Mutating a nanobody against a bacterial DUF5655 protein

The target was a DUF5655 domain-containing protein from bacteria.

Target sequence: MPTASNKMIGDFSGKPASAAMYTAIESYVMSLGAVTKHLTAQVSFSVNRKFLWVWAYEKTADGTLFLNVRLDRSMEDPHFHRVDQVSANRWNHHVVVKTMEAAESGWLRDLIRAGHEFAAQ

Starting nanobody, numbered sequentially along the chain: EVQLVESGGGLVQPGGSLRLSCTTSTSLSSIFAVGWYRQAPGKQRELVASILSNGDTHYADSMKGRFTISRDNARNTVFLEMNNLTTEDTAVYYCNAVVITLDIRQEDYWGQGTQVTVSS

In silico complex, binder last:
């Protein structure tokens, strides 16, 4: 039985709203097919490469999740907290999710799907 | 690597105020979160407040209403304003910076701490 790391368990402890948002995101991302889940300090997801990381942060209230979606291009959108270039053809796109509506939003799902398409290449 | 320098601690009477400063060696925009922790003798280190790079703040329940965290990106400085202090606020206060690396790992950096003493 796979188990989450001690840090991941601690970061989600006492945060049922964050856990519910995570579950909604996990359900969607796993439905895209060919996805492997990695349970380390953060939860991450891959196809041929990792494209999505999800974590809770111990210093925030319940109901906040942090995501990073990796793409082979940069995107401009007011929803991004930060966009960082990792290498010539890879960018990290950080999102802060604070509601179940945002966690299930078409915008976030489109972003995750773009990451999945990148990762399947 | 991030270096942190705290200042502003000292002796204050009950009901008084202090402002702590934490200056970072790197741009605040490159730091995921800056937090203030405190540790009284014989007690565990506890979170006081944190501020994320986007300005979102979080306060421990016991600190709400008395303490305010803020930042000045131009000066790479995070402040903790502490008001209506009591002897129970006596502790060493530590600044913490969290960086999320490009491979999405959390790295923590700590300052040396600054003493706050509330005494009549």
């Amino acid at each position: 039985m796979p188990t989450a790391s001690n840090k991941m368990i601690g970061d989600f402890s006492g945060k049922p709203a964050s856990a519910a948002m995570y579950t909604a995101i996990e359900s969607y991302v796993m439905s895209l097919g060919a996805v492997t889940k990695h349970l380390t300090a953060q939860v991450s997801f891959s196809v041929n490469r990792k494209f999505l990381w999800v974590w809770a942060y111990e210093k925030t209230a319940d109901g906040t999740l942090f995501l990073n979606v990796r793409l082979d291009r940069s995107m401009e959108d007011p929803h991004f907290h930060r966009v960082d270039q990792v290498s010539a053809n890879r960018w990290n796109h950080h999102v802060v999710v604070k509601t179940m509506e945002a966690a299930e939003s078409g915008w976030l799902r489109d972003l995750i799907r773009a990451g999945h398409e990148f990762a399947a290449q | 690597e991030v270096q942190l320098v705290e200042s502003g601690g000292g002796l204050v009477q009950p009901g008084g105020s202090l402002r702590l400063s934490c200056t970072t060696s790197t741009s605040l925009s490159s730091i995921f979160a800056v937090g203030w922790y405190r540790q009284a003798p014989g007690k565990q280190r506890e979170l006081v407040a944190s501020i994320l790079s986007n300005g979102d703040t979080h306060y421990a329940d016991s600190m709400k209403g008395r303490f305010t965290i803020s930042r000045d990106n131009a000066r790479n400085t995070v402040f903790l304003e502490m008001n209506n202090l009591t002897t129970e606020d006596t502790a060493v206060y530590y600044c913490n910076a969290v960086v999320i690396t490009l491979d999405i790992r959390q790295e923590d950096y700590w300052g040396q701490g600054t003493q706050v003493t509330v005494s009549s």

Every structure, and every gain, loss or tie described here, was computed rather than measured.

The first round made H58N in the binder's CDR2, and predicted binding was reduced. The histidine had lain against target K59, T60 and A61 and hydrogen-bonded to the A61 backbone. The smaller asparagine reached only T60, suggesting that it covered this loop less well. Binder Q106 also lost its hold on target K7. The starting design remained the incumbent.

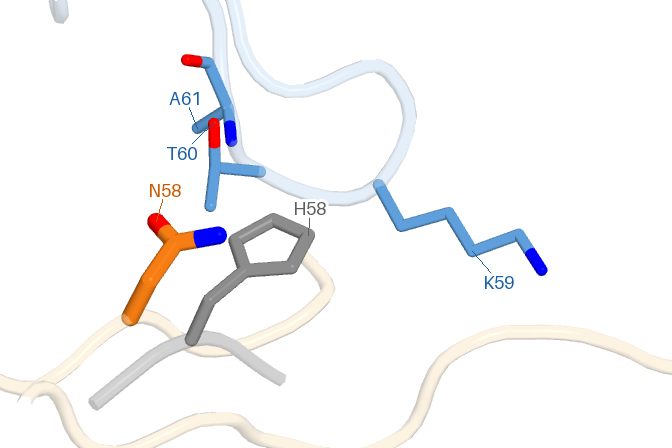
H58N is shown beside target K59, T60 and A61, with the old side chain gray, the new one orange and target residues blue. Only one of the repeated predictions is pictured each time, with dashes for its possible hydrogen bonds; the text goes by what most predictions agree on, which may be fewer bonds.

Round 2 tried I104L in CDR3, and computed binding fell sharply. The isoleucine had rested against W53, W55 and N68 on the target's strands. Leucine is equally hydrophobic but branches farther from the backbone, which may have spoiled the fit. The mutant could not be placed reliably, so its contacts offered no test of that idea.

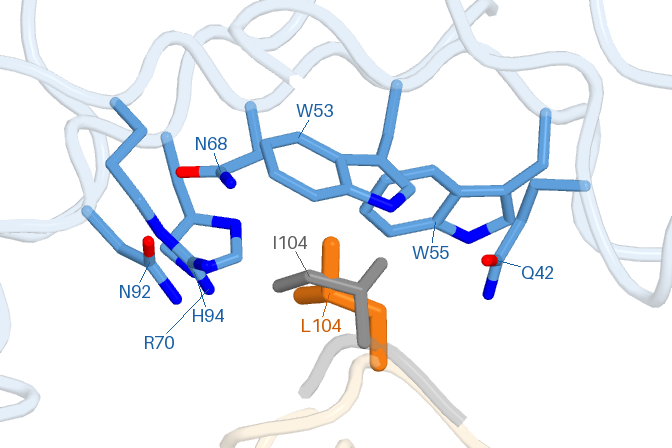
I104L is shown with target W53, W55, N68 and nearby residues.

With S50Y in CDR2, round 3 reduced predicted binding. Serine's hydrogen bond to the backbone of target K59 gave way to a tyrosine contact with T60. The binder gained contacts at target H81, while its F32 and A33 left target Y57 and its L47 left K59. The bulky ring appeared to have shifted the binder off this loop.

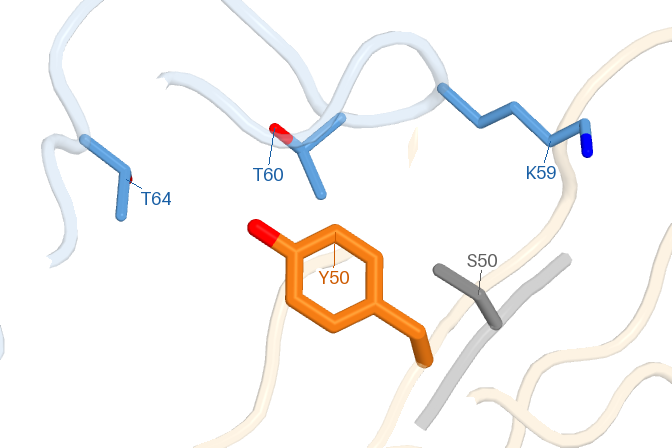
S50Y is shown with target K59, T60 and T64.

Round 4 introduced N54F, also in CDR2, and predicted binding improved. Asparagine had met only target H81, whereas phenylalanine reached F66 and V96 as well. A nonpolar side chain plausibly suited this largely hydrophobic patch better than an amide did. The N54F design became the incumbent.

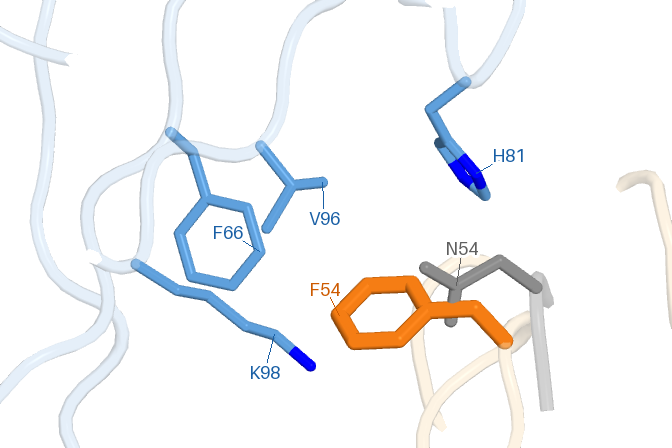
N54F is shown with target F66, H81, V96 and K98.

I104L returned in round 5, now alongside F54, and computed binding went down. Leucine kept the contacts with target W53, W55 and N68, and its backbone hydrogen-bonded to Q42. Since no partner was lost, the contacts did not explain the decline, although a preference for isoleucine's shape would fit both attempts.

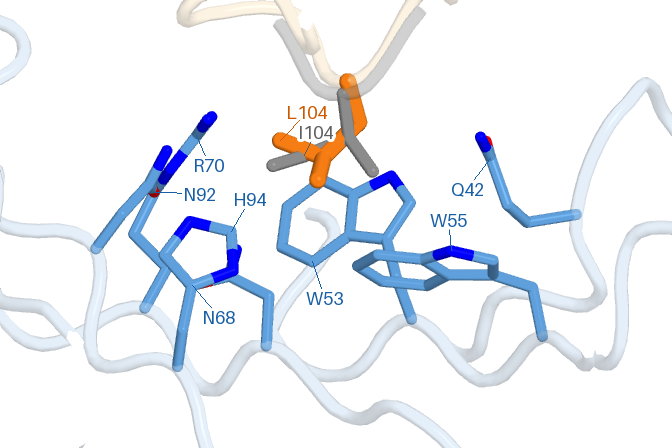
I104L is shown with target Q42, W53, W55, N68 and their neighbours.

Round 6 put a charge at the same position with I104E, at a large cost in predicted binding. Glutamate hydrogen-bonded to target N68, N92 and H94, and through its backbone to Q42, but lost W55. Binder L102 also left target D84. Burying a carboxylate means stripping away its water, and the new bonds probably could not repay that cost beside the tryptophans.

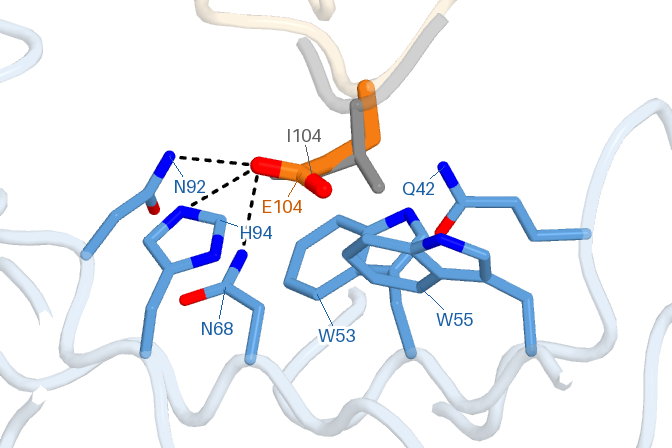
I104E is shown with target W53, W55, N68, N92 and H94.

Round 7 paired F32Y in CDR1 with L102H in CDR3, and predicted binding was reduced. The ring at 32 kept target F66 but exchanged Y57 for W55 and H81. Histidine at 102 preserved the backbone hydrogen bonds to target R70 and N92 and the contact with V86, but lost D84. Both mutations added polarity, and their effects could not be separated.

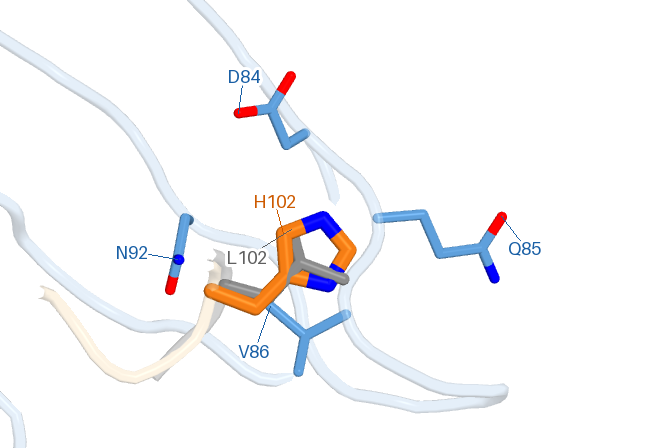
L102H is shown with target D84, Q85, V86 and N92.

H58E, in round 8, left predicted binding essentially unchanged. In the incumbent, histidine lay against target K59. Glutamate instead met T60 and A61 and hydrogen-bonded to the A61 backbone, while binder S50 lost its bond to K59. The gains and losses seemed to cancel, and H58 was retained.

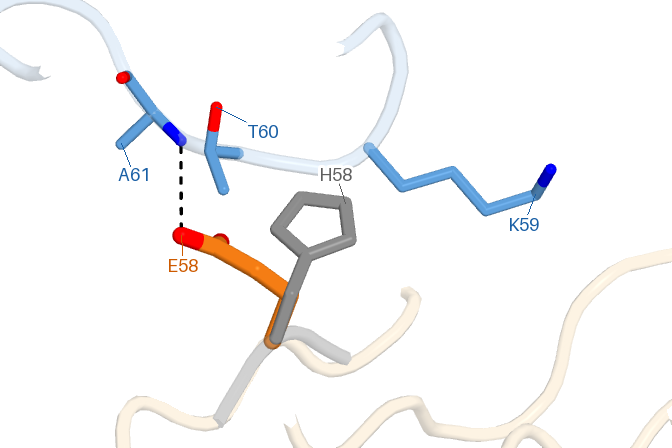
H58E is shown with target K59, T60 and A61.

Computed binding went down when round 9 combined I104L with Q106E in CDR3. Leucine behaved as in round 5. Glutamine had only grazed the target, whereas glutamate lay against Y57 and K7 and formed a salt bridge with the lysine, though close to the like charge of target D11. Whatever that bridge contributed, it did not rescue a design carrying L104.

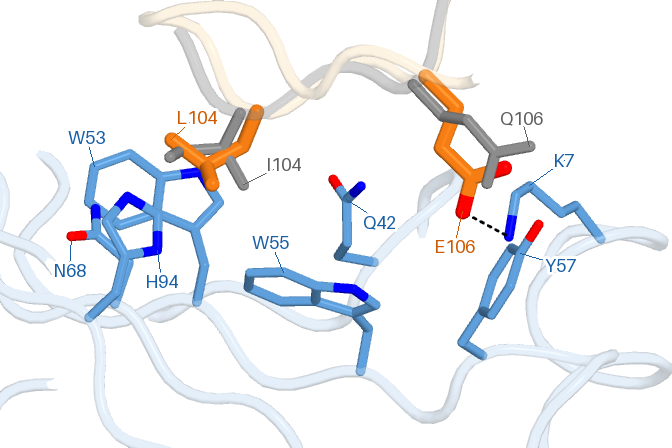
I104L and Q106E are shown with target K7, W53, W55, Y57 and N68.

Round 10 made A33I in CDR1, and computed binding went up. Both side chains touched target Y57, but isoleucine offered the ring more nonpolar surface, a likely source of the gain. Binder F54, H58 and Q106 picked up target K98, T60 and Y57, respectively, while binder Y37 left K59 and L52 left Y57. The new incumbent carried A33I and N54F.

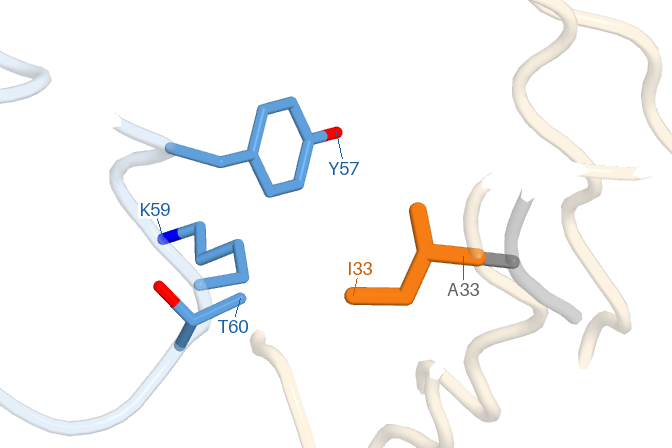
A33I is shown with target Y57, K59 and T60.

In round 11, the CDR2 mutations S50I and D56R greatly reduced predicted binding. Isoleucine touched target K59 but could not make serine's hydrogen bond to its backbone. Arginine gave up aspartate's salt bridge with target K98 and hydrogen-bonded to T64 instead. Binder H58 also came away from K59 and T60. Reversing a charge opposite a lysine was a plausible cause, but neither mutation was tested alone.

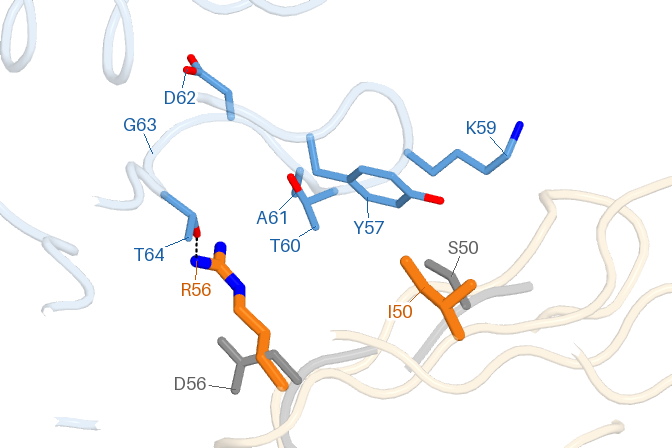
S50I and D56R are shown with target K59, T60, T64 and nearby residues.

Round 12 brought V99L and I104V into CDR3, and predicted binding declined. Position 99 had no lasting contact with the target in either form. Valine at 104 kept target Q42, W53 and W55 but no longer reached N68. The shorter side chain may have underfilled the site, though an indirect effect of V99L remained possible.

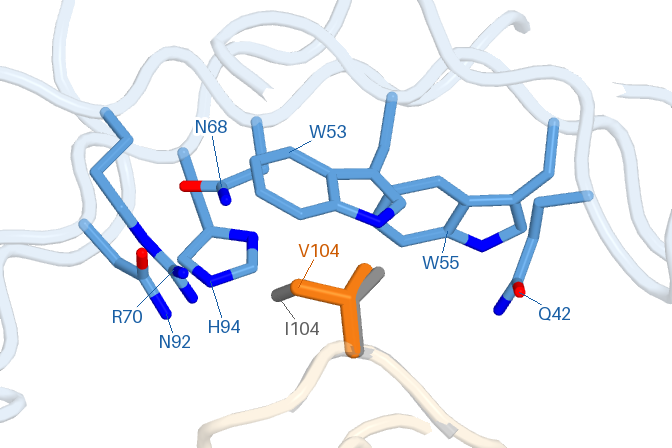
I104V is shown with target Q42, W53, W55 and N68.

Round 13 joined I104V to Q106P, and computed binding again went down. This time valine lost the tryptophans and N68 and only brushed target A41 and Q42. Proline touched target K7 without glutamine's hydrogen bond or its contact with Y57, and binder S50 lost its bond to K59. Proline's constrained backbone may have displaced the loop, since valine had stayed in place in round 12.

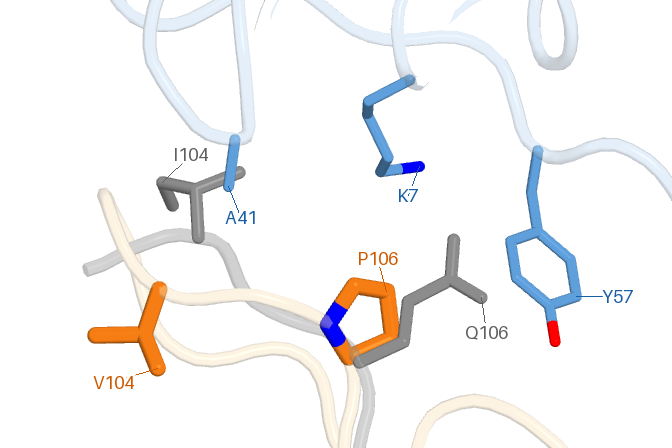
I104V and Q106P are shown with target K7, A41 and Y57, with the old binder laid onto the new pose.

D103L, the CDR3 mutation of round 14, produced a steep fall in predicted binding. Aspartate had made only glancing contact with target W53 and R70, and leucine merely grazed W53. Such faint contacts did not account for the loss. The aspartate may have shaped the loop between binder L102 and I104, or complemented the charge of R70 at a distance.

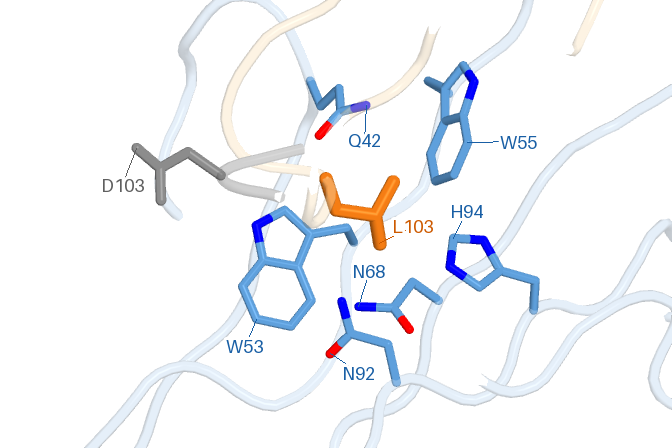
D103L is shown with target W53, W55, N68 and nearby residues, with the old binder laid onto the new pose.

Round 15 combined S30R in CDR1 with H58Y, and predicted binding improved. Serine had hydrogen-bonded through its backbone to target R82; arginine lay against R82 instead, despite their like charges. Tyrosine extended histidine's coverage of target K59 and T60 to A61. Arginines can stack, and a broad ring can cover a loop well, so either mutation might have helped. Both passed into the incumbent.

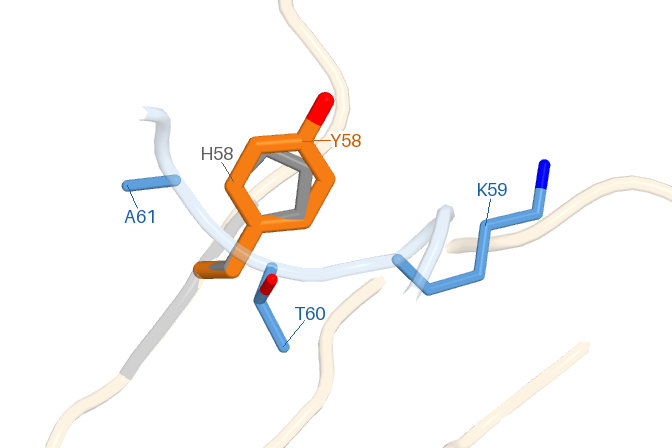
H58Y is shown with target K59, T60 and A61.

Tested alone in round 16, F32Y reduced predicted binding. Tyrosine kept target Y57 and F66, added W55, H81 and R82, and reached H94 with a hydrogen bond. Binder I33, Y37 and S50 also gained contacts with target K59. The richer contacts did not explain the result, although the hydroxyl may have been costly to bury among the aromatic rings.

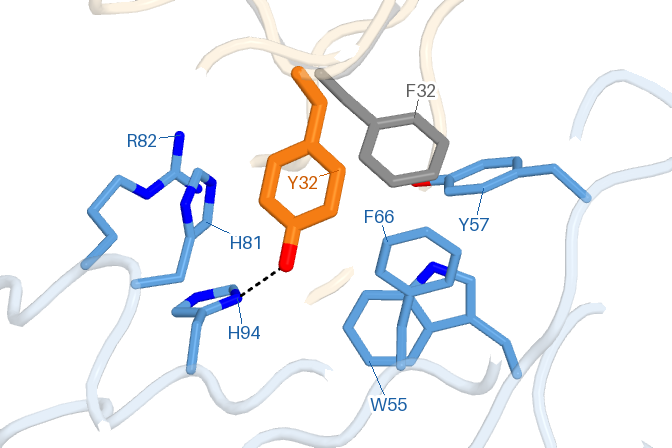
F32Y is shown with target W55, Y57, F66, H81, R82 and H94.

Round 17 shortened a CDR2 side chain with L52A, and computed binding went down. Leucine had spanned target T60 and F66, while alanine held no persistent contact. Binder R30 also moved away from the charge of target R82, but any relief apparently failed to offset the lost hydrophobic packing.

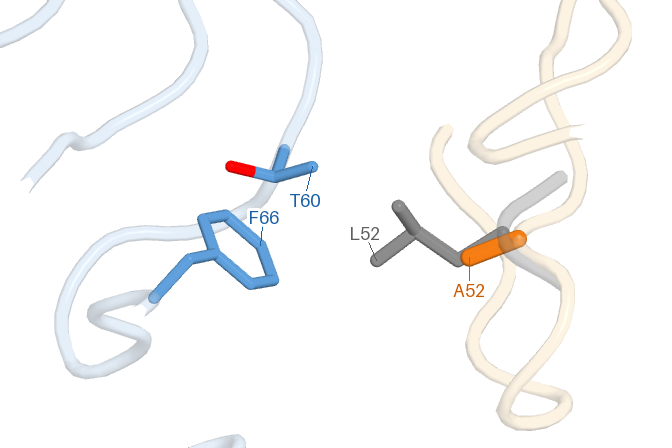
L52A is shown with target T60 and F66.

After F54V in round 18, predicted binding was about the same. Phenylalanine had touched target F66, H81, V96 and K98, and valine kept only H81. This suggested that the gain in round 4 owed more to replacing a polar side chain with a nonpolar one than to the ring's reach. The incumbent kept F54.

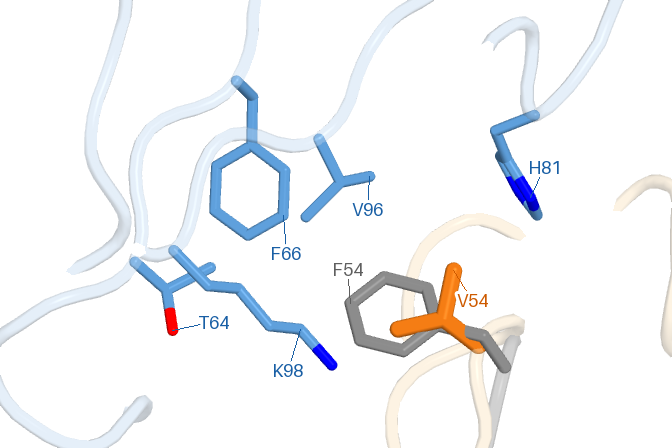
F54V is shown with target F66, H81, V96 and K98.

The best design overall was that of round 15, carrying S30R, A33I, N54F and H58Y. Its predicted binding was far better than that of the starting nanobody, and its interface was modelled with confidence.

Final sequence: EVQLVESGGGLVQPGGSLRLSCTTSTSLSRIFIVGWYRQAPGKQRELVASILSFGDTYYADSMKGRFTISRDNARNTVFLEMNNLTTEDTAVYYCNAVVITLDIRQEDYWGQGTQVTVSS

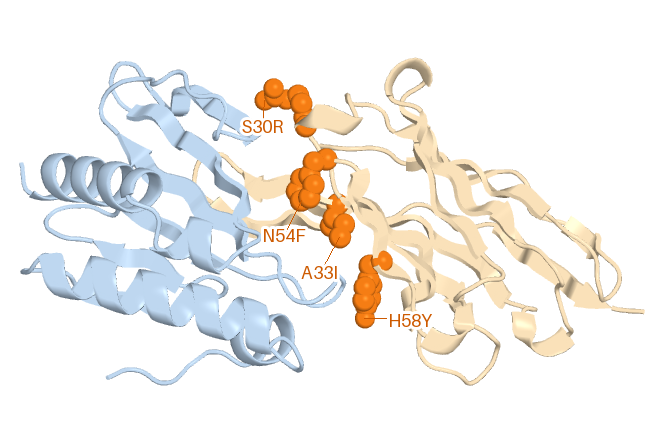
The whole final complex is shown with the target pale blue, the binder pale orange and the side chains that differ from the start as orange spheres.

The predictions favored a binder that met the target's aromatic surface with well-fitted nonpolar side chains. In CDR3, position 104 needed isoleucine against target W53, W55 and N68, beside binder I100 on W55 and L102 with its backbone bonds to R70 and N92. Around target Y57, F66 and H81, the preferred binder residues were phenylalanine at 32, isoleucine at 33, leucine at 52 and either phenylalanine or valine at 54. At the target loop from K59 to A61, the best design kept a small serine at 50 and placed tyrosine at 58, the latter supported only jointly with R30. It also retained binder D56 opposite target K98, and binder D103 despite its scant contact.

The predictions weighed against leucine or a charge at 104, bulk at 50, tyrosine at 32, alanine at 52, asparagine at 58 and leucine at 103. The combinations containing V104, R56, H102, E106 or P106 also fared poorly. Extra hydrogen bonds or contacts were not enough in themselves to improve computed binding to this target.